The target is a bacterial plasmid maintenance system killer protein.

Target sequence: MIRSFEDDDTEKVWDRKFVKGIGPELSKSAYKKLLLIDAATDINDLRIPPGNRLEKLVGDREGQHSIRINDQYRVCFIWKDGGADDVEICDYH

Starting nanobody, numbered sequentially along the chain: EVQLVESGGGLVQAGESLRLSCAASGSDGLIVAAGWYRQPPGKQREGVAAIDDDGNIDYAESVKGRFAISKANAKNTVYLQMNSLRPEDTAVYYCKVYRGPRWYWGQGTQVTVSS

In silico complex, binder last:
């Protein structure tokens, strides 16, 4: 279950609202990943689909996880107590 | 409500093959993604293989080259072809499927490989 968002743009994508700088394909793809995160009750649920490339992050984002949207973008979040906090669409090059 | 039925387990000799099936029943809906897990005797459940509709497939290192996961969307069924079976492959095998927005577990099927 998604409990909070890190930024307004990610929350708008969740609400299916227009976000300048997020095109319709990225918005749709990100929304599908947000749906997965909201439905999950255990972090290991997100290992399926395998295309999520579920990762536990290190360095500057230690304590977070991510799942892949495409080659450039991921959804990052803190997984705690069966839910996701600070959910954010992140640019990963 | 989605119900999953695993089949194809059994007792086989080392080096033989089995094909597991996991069929979704109940409400019509496509399996978007699926995986197989196994629980060896006295051990924790571990991932074996996973597949999705975008062409991604993952395998546990211990089964690469021997096991093949596939799915047939027309039959709403996921398969695990298990070749060159070894005694250490002995476990209860579970399918797990994603049919948005939920994951569903099968009840498990026993695979026993004797030497």
């Amino acid at each position: 279950m998604i409990r909070s968002f890190e930024d307004d743009d990610t929350e708008k994508v969740w609400d299916r609202k227009f976000v300048k700088g997020i095109g319709p394909e990225l918005s749709k793809s990100a929304y599908k990943k947000l749906l997965l995160i909201d439905a999950a009750t255990d972090i290991n649920d997100l290992r399926i689909p395998p295309g999520n490339r579920l990762e536990k992050l290190v360095g500057d984002r230690e304590g977070q996880h991510s799942i892949r949207i495409n080659d450039q973008y991921r959804v990052c979040f803190i997984w705690k107590d069966g839910g996701a906090d600070d959910v954010e669409i992140c640019d990963y090059h | 409500e989605v119900q999953l039925v695993e089949s194809g387990g059994g007792l086989v000799q080392a080096g033989e093959s089995l094909r597991l099936s996991c069929a979704a029943s109940g409400s019509d809906g496509l399996i978007v993604a699926a995986g197989w897990y196994r629980q060896p005797p006295g051990k924790q459940r571990e991932g074996v293989a996973a597949i999705d509709d975008d062409g991604n497939i993952d395998y546990a290192e211990s089964v690469k080259g021997r096991f093949a996961i596939s799915k047939a969307n027309a039959k709403n069924t996921v398969y695990l072809q298990m070749n060159s079976l070894r005694p250490e492959d002995t476990a209860v095998y579970y399918c797990k499927v994603y049919r948005g927005p939920r994951w569903y577990w099968g009840q498990g099927t026993q695979v026993t490989v004797s030497s």

All structures and outcomes here come from computation, and none has been measured.

## Positions 52 and 103

Does mutating the binder's aspartate 52 to glutamate and tryptophan 103 to tyrosine enhance affinity over the starting design? No, predicted affinity is greatly diminished, and the mutant cannot be placed reliably. Asp52 in CDR2 originally meets target Pro49 and Pro50 and hydrogen-bonds to the Gly51 backbone. Trp103 in CDR3 lies against target Leu36, Ala39, Ala40, Asp45, Leu46 and Ile48, bonding to the backbones of Asp45 and Ile48. Either mutation could be responsible.

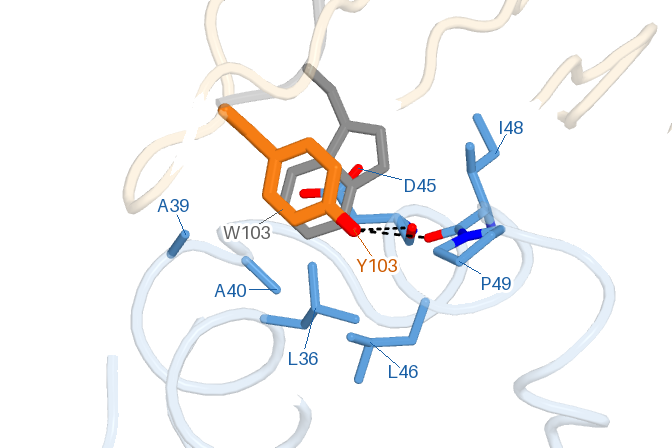
Tryptophan 103 to tyrosine near target Leu36, Asp45 and Ile48, with the old side chain gray, the new one orange and the target blue. Dashes in these pictures mark polar contacts in a single prediction; the text goes by what most predictions agree on, which may be fewer bonds.

## Position 103

How does tryptophan 103 to tyrosine fare alone? Predicted binding is essentially unchanged, so the starting design stays. The smaller ring loses target Leu46 but keeps the other contacts and both backbone hydrogen bonds, while framework Tyr37 gains a bond to the backbone of target Asn44. This points to Glu52 as the likely trouble in the double mutant.

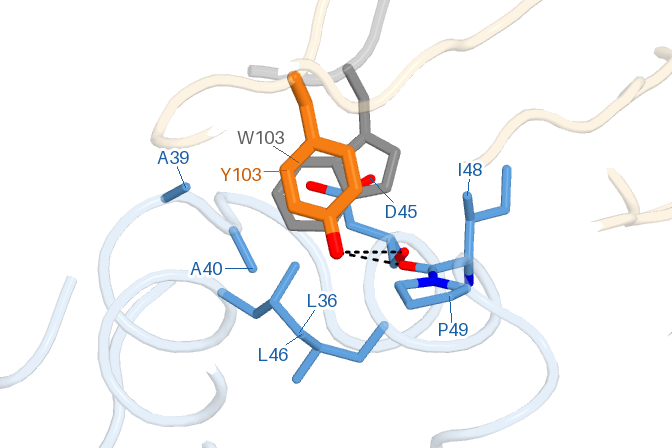
Tryptophan 103 to tyrosine beside target Leu36, Leu46 and Ile48.

## Position 96

I need a binder at least as good as the best design so far, so does lysine 96 to glutamine clear that bar? No, it is predicted to fall far short. Lys96 in CDR3 touches target Ile48 and forms a salt bridge with Asp45. Neutral glutamine cannot supply that charge pairing, which may matter in this design, and no dependable binding mode emerges.

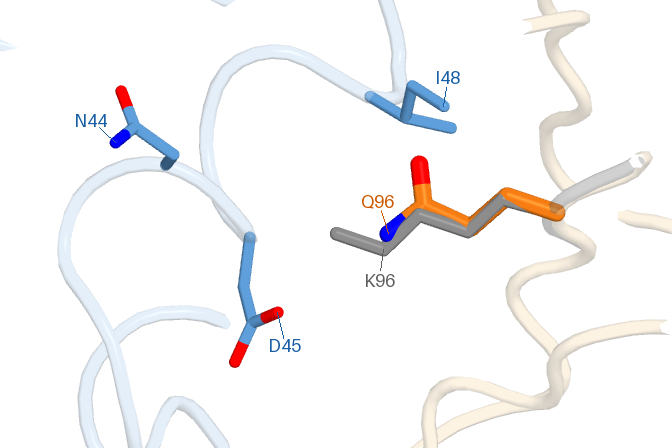
Lysine 96 to glutamine, overlaid on the earlier pose near target Asp45 and Ile48.

## Position 101

Does proline 101 to arginine enhance affinity? Yes, predicted affinity is enhanced, and this becomes the best design so far. Pro101 in CDR3 only grazes target Ala39, whereas arginine rests against Leu35 in a target helix. Its long hydrocarbon stem may suit the leucine, and removing proline may also let the loop adjust.

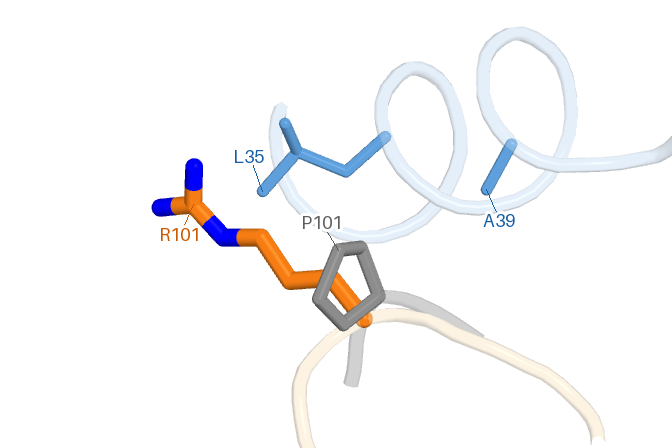
Proline 101 to arginine with target Leu35 and Ala39.

## Position 103 alongside Arg101

What does tryptophan 103 to tyrosine do with Arg101 present? Predicted binding improves, and the mutation is carried forward. Tyrosine gives up target Leu36 and Leu46 but keeps Ala39, Ala40, Asp45, Ile48 and both backbone hydrogen bonds. These contacts do not explain the gain, though the smaller ring may fit the altered loop better.

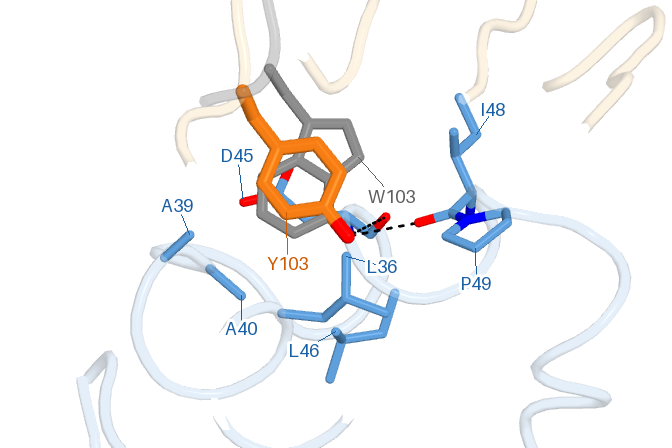
Tryptophan 103 to tyrosine among target Ala39, Ala40, Asp45 and Ile48.

## Tyrosine at 52

Does aspartate 52 to tyrosine at least match the best design so far? No, it is predicted to fall well short, with no trustworthy placement. Aspartate sits against target Pro49 and Pro50 while bonding to the Gly51 backbone. Aromatic rings often pair well with proline, but this one probably lacks room and disrupts the bond.

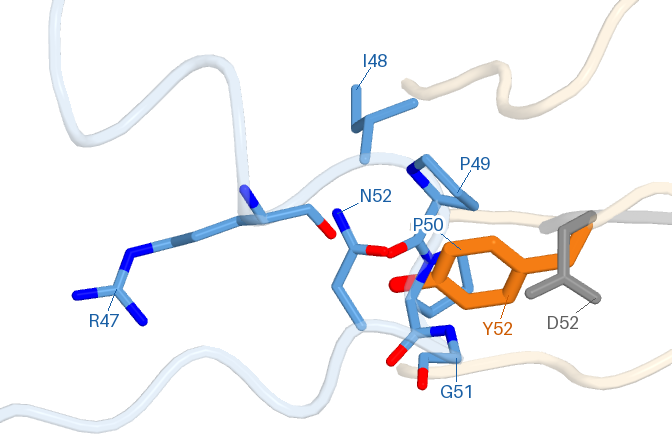
Aspartate 52 to tyrosine, overlaid on the earlier pose near target Pro49, Pro50 and Gly51.

## Tryptophan at 52

Does aspartate 52 to tryptophan raise affinity? No, predicted affinity drops sharply, and the complex becomes uncertain. The larger ring seems no better able to replace a short hydrogen-bond acceptor beside target Gly51.

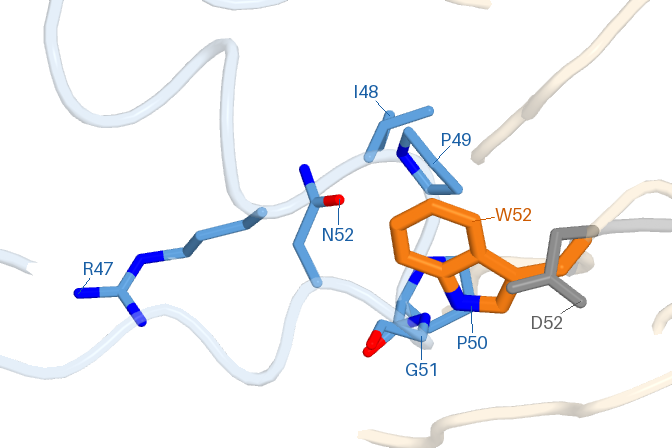
Aspartate 52 to tryptophan, overlaid on the earlier pose near target Pro49 through Asn52.

## Position 35

How would you characterise glycine 35 to tryptophan? Predicted binding is severely impaired, without a reliable pose. Gly35 in CDR1 makes only marginal contact with target Ile48. A large ring here may crowd that isoleucine or the binder's own neighbouring side chains.

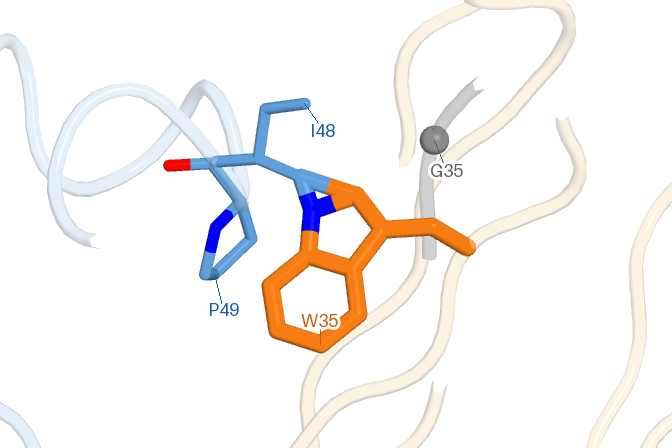
Glycine 35 to tryptophan near target Ile48 and Pro49.

## Positions 35 and 51

Do glycine 35 to serine and isoleucine 51 to leucine together clear the bar? No, the mutant is predicted to fall short. Serine makes fuller contact with target Ile48, while position 51 in CDR2 still just brushes target Pro50. A polar hydroxyl may be unwelcome against isoleucine, but the two mutations' effects cannot be separated.

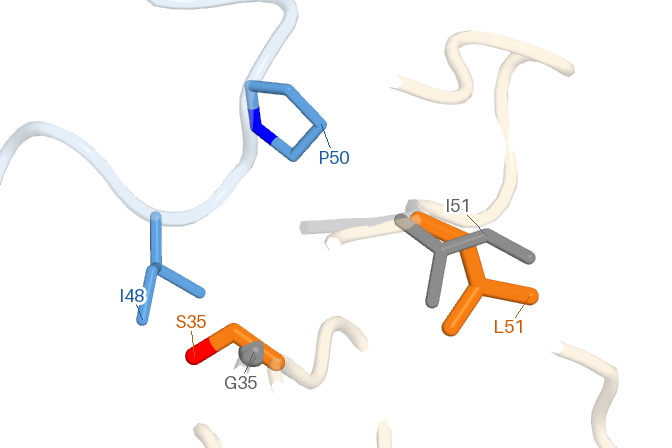
Glycine 35 to serine and isoleucine 51 to leucine, with target Ile48 and Pro50.

## Position 51

Does isoleucine 51 to arginine enhance affinity? No, predicted affinity is comparable, and Ile51 stays. Both residues only skim target Pro50, so this side chain probably contributes little to the interface. That tolerance hints that Ser35 was the costlier part of the previous pair.

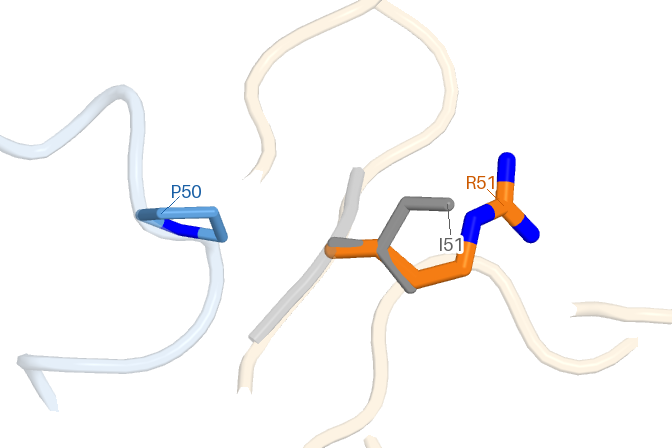
Isoleucine 51 to arginine near target Pro50.

## Positions 34 and 103

What comes of alanine 34 to leucine with tyrosine 103 to glutamine? Predicted binding is heavily impaired, and the binder finds no convincing position. Ala34 in CDR1 scarcely reaches target Ile48, whereas Tyr103 covers Ala39, Ala40, Asp45 and Ile48. Losing the ring is a plausible cause, but so is extra bulk at 34.

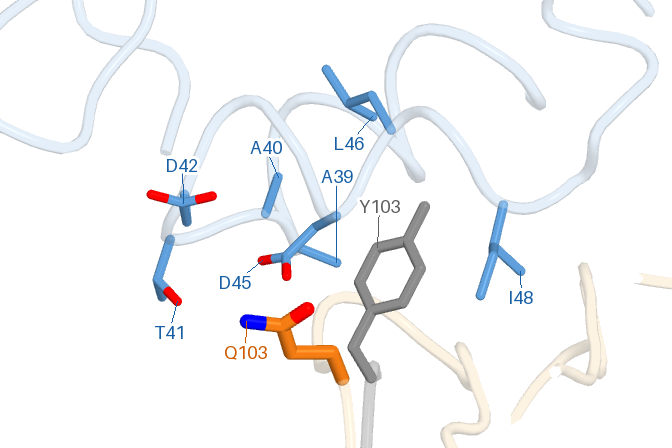
Tyrosine 103 to glutamine, overlaid on the earlier pose near target Ala39, Asp45 and Ile48.

## Position 58

Is aspartate 58 to asparagine at least as good as the best design so far? Yes, it is predicted to match it, though it is not carried forward. Both CDR2 residues lie against target Pro50. The starting design's salt bridge from Asp58 to target Arg53 is already absent, which may be why the charge is dispensable.

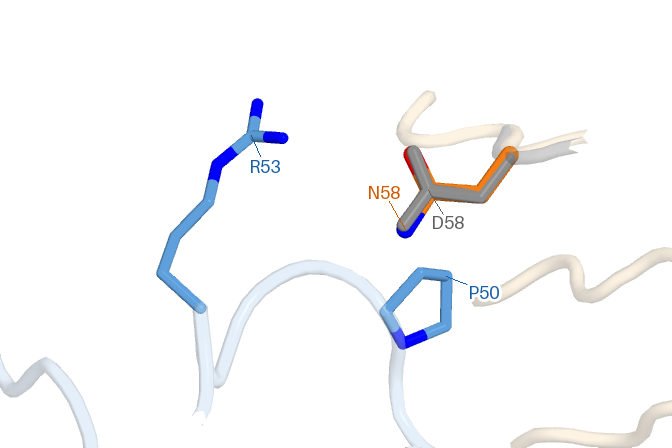
Aspartate 58 to asparagine with target Pro50 and Arg53.

## Leucine at 52

Does aspartate 52 to leucine strengthen binding? No, predicted affinity is much diminished, with no credible complex. Leucine is branched like aspartate, but its side chain cannot hydrogen-bond to target Gly51. Together with the glutamate and aromatic results, this suggests that both polarity and short reach matter.

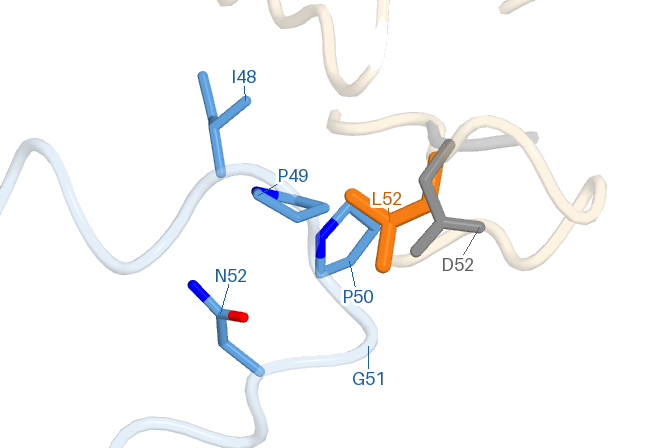
Aspartate 52 to leucine, overlaid on the earlier pose near target Pro49, Pro50 and Gly51.

## Positions 58 and 96

How do aspartate 58 to lysine and lysine 96 to glutamine fare together? Predicted binding improves, and both are carried forward. Gln96 trades the salt bridge with target Asp45 for a hydrogen bond and still touches Ile48. Lys58 leaves target Pro50 and sits near Arg47, a like charge that would normally repel it.

The contacts do not account for the gain, and neither mutation can take the credit alone. Since Gln96 fared badly in the starting design, its effect seems to depend on the other mutations present.

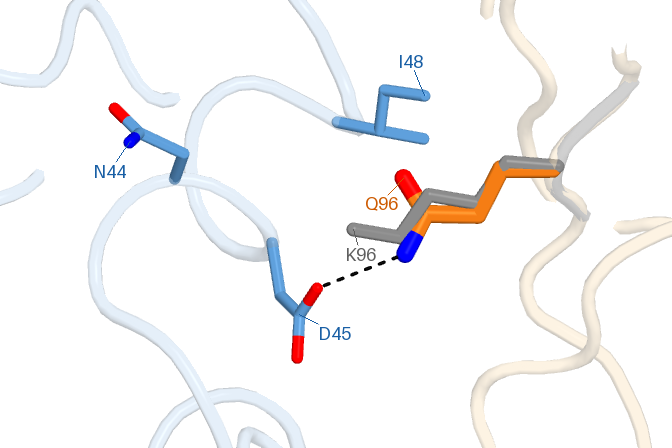
Lysine 96 to glutamine beside target Asn44, Asp45 and Ile48.

## Position 50

Does alanine 50 to leucine hold level with the best design so far? No, it is predicted to fall far below, and its placement is unreliable. The methyl group of Ala50 in CDR2 rests on target Pro50. Leucine is also nonpolar, so its extra size is the likely problem.

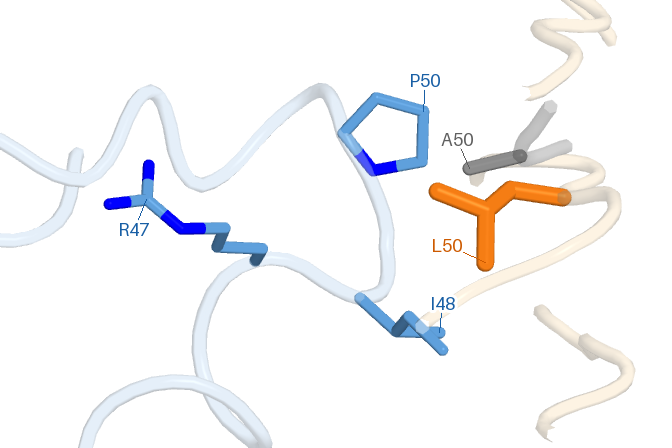
Alanine 50 to leucine near target Arg47, Ile48 and Pro50.

## Isoleucine at 103

Does tyrosine 103 to isoleucine enhance affinity? No, predicted affinity is greatly diminished, with no clear binding mode. Isoleucine offers neither a flat ring for target Ala39, Ala40 and Ile48 nor a polar group for the Asp45 and Ile48 backbones. Hydrophobicity alone appears insufficient.

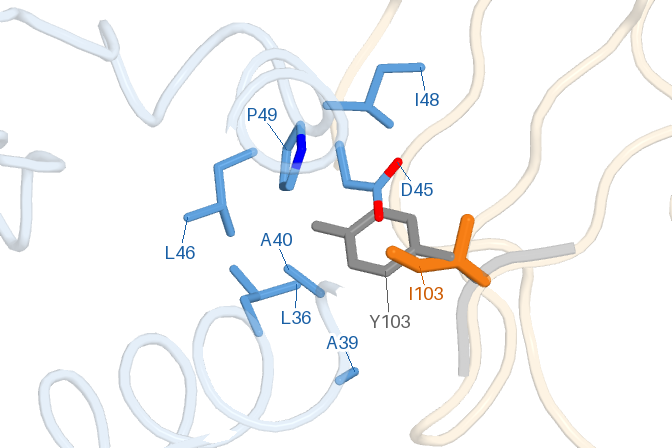
Tyrosine 103 to isoleucine, overlaid on the earlier pose near target Ala39, Ala40, Asp45 and Ile48.

## Position 33

What is the outcome of alanine 33 to tyrosine? Predicted binding is strongly impaired, and no dependable pose remains. Ala33 in CDR1 fits against target Pro49, where a bulky ring would probably hold the two surfaces apart.

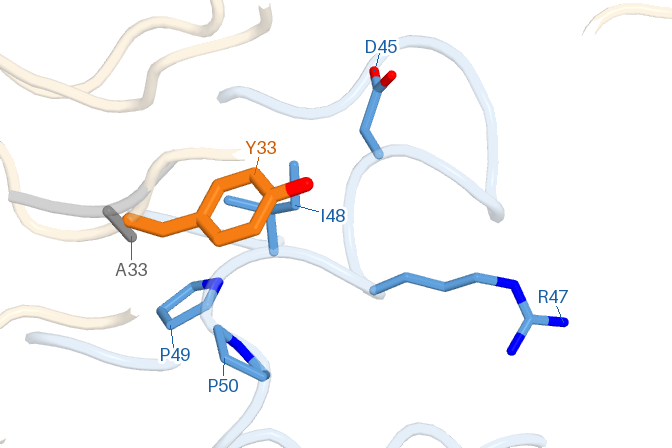
Alanine 33 to tyrosine, overlaid on the earlier pose near target Ile48, Pro49 and Pro50.

## Positions 98 and 103

Do tyrosine 98 to histidine and tyrosine 103 to arginine clear the bar? No, the mutant is predicted to miss it widely and cannot be placed with confidence. Tyr98 in CDR3 leans on target Leu36, and Tyr103 covers the patch from Ala39 to Ile48. More polar replacements probably suit these largely nonpolar surfaces poorly, though the blame cannot be divided.

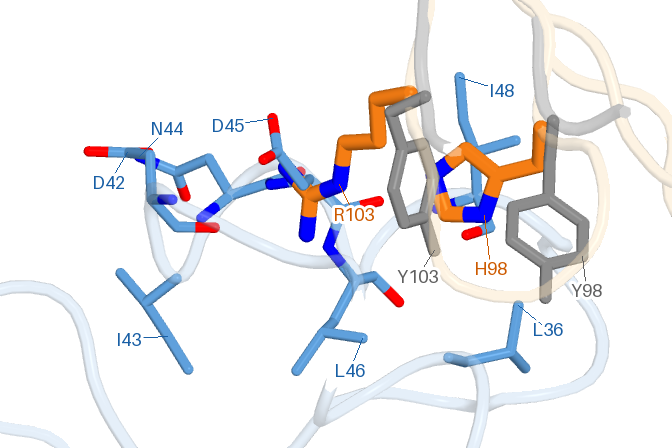
Tyrosine 98 to histidine and tyrosine 103 to arginine, overlaid on the earlier pose near target Leu36, Asp45 and Ile48.

## What the target wants

The best design overall carries Lys58, Gln96, Arg101 and Tyr103. It has a confidently modelled interface and is predicted to bind far better than the starting design.

Final sequence: EVQLVESGGGLVQAGESLRLSCAASGSDGLIVAAGWYRQPPGKQREGVAAIDDDGNIKYAESVKGRFAISKANAKNTVYLQMNSLRPEDTAVYYCQVYRGRRYYWGQGTQVTVSS

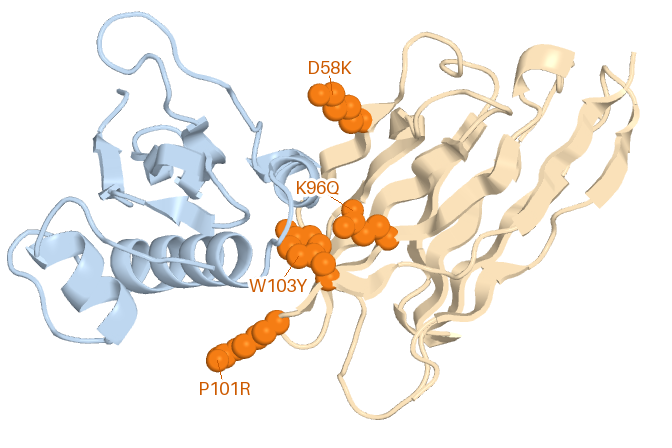
The final complex, with the target pale blue, the binder pale orange and the mutated side chains as orange spheres.

The predictions favor a binder that fits closely around target Ile48 through Gly51 while CDR3 covers the neighbouring helices. Binder position 52 appears to need aspartate, short and able to bond to the target's Gly51 backbone. Position 103 favors an aromatic residue that can hydrogen-bond, with tyrosine preferred once Arg101 lies against target Leu35. Binder Tyr37 and Tyr98 add contacts with target Ile48 and Leu36, respectively.

Binder position 96 keeps a polar link to target Asp45 through lysine or glutamine, although glutamine is favored only in the company of Lys58, Arg101 and Tyr103. Positions 51 and 58 show more tolerance of changes in charge.

The predictions argue against bulk at binder Ala33, Gly35 and Ala50, longer or nonpolar residues at 52, and loss of the ring at 103. Where the target presents Ile48 and its two prolines, they favor keeping those binder side chains small.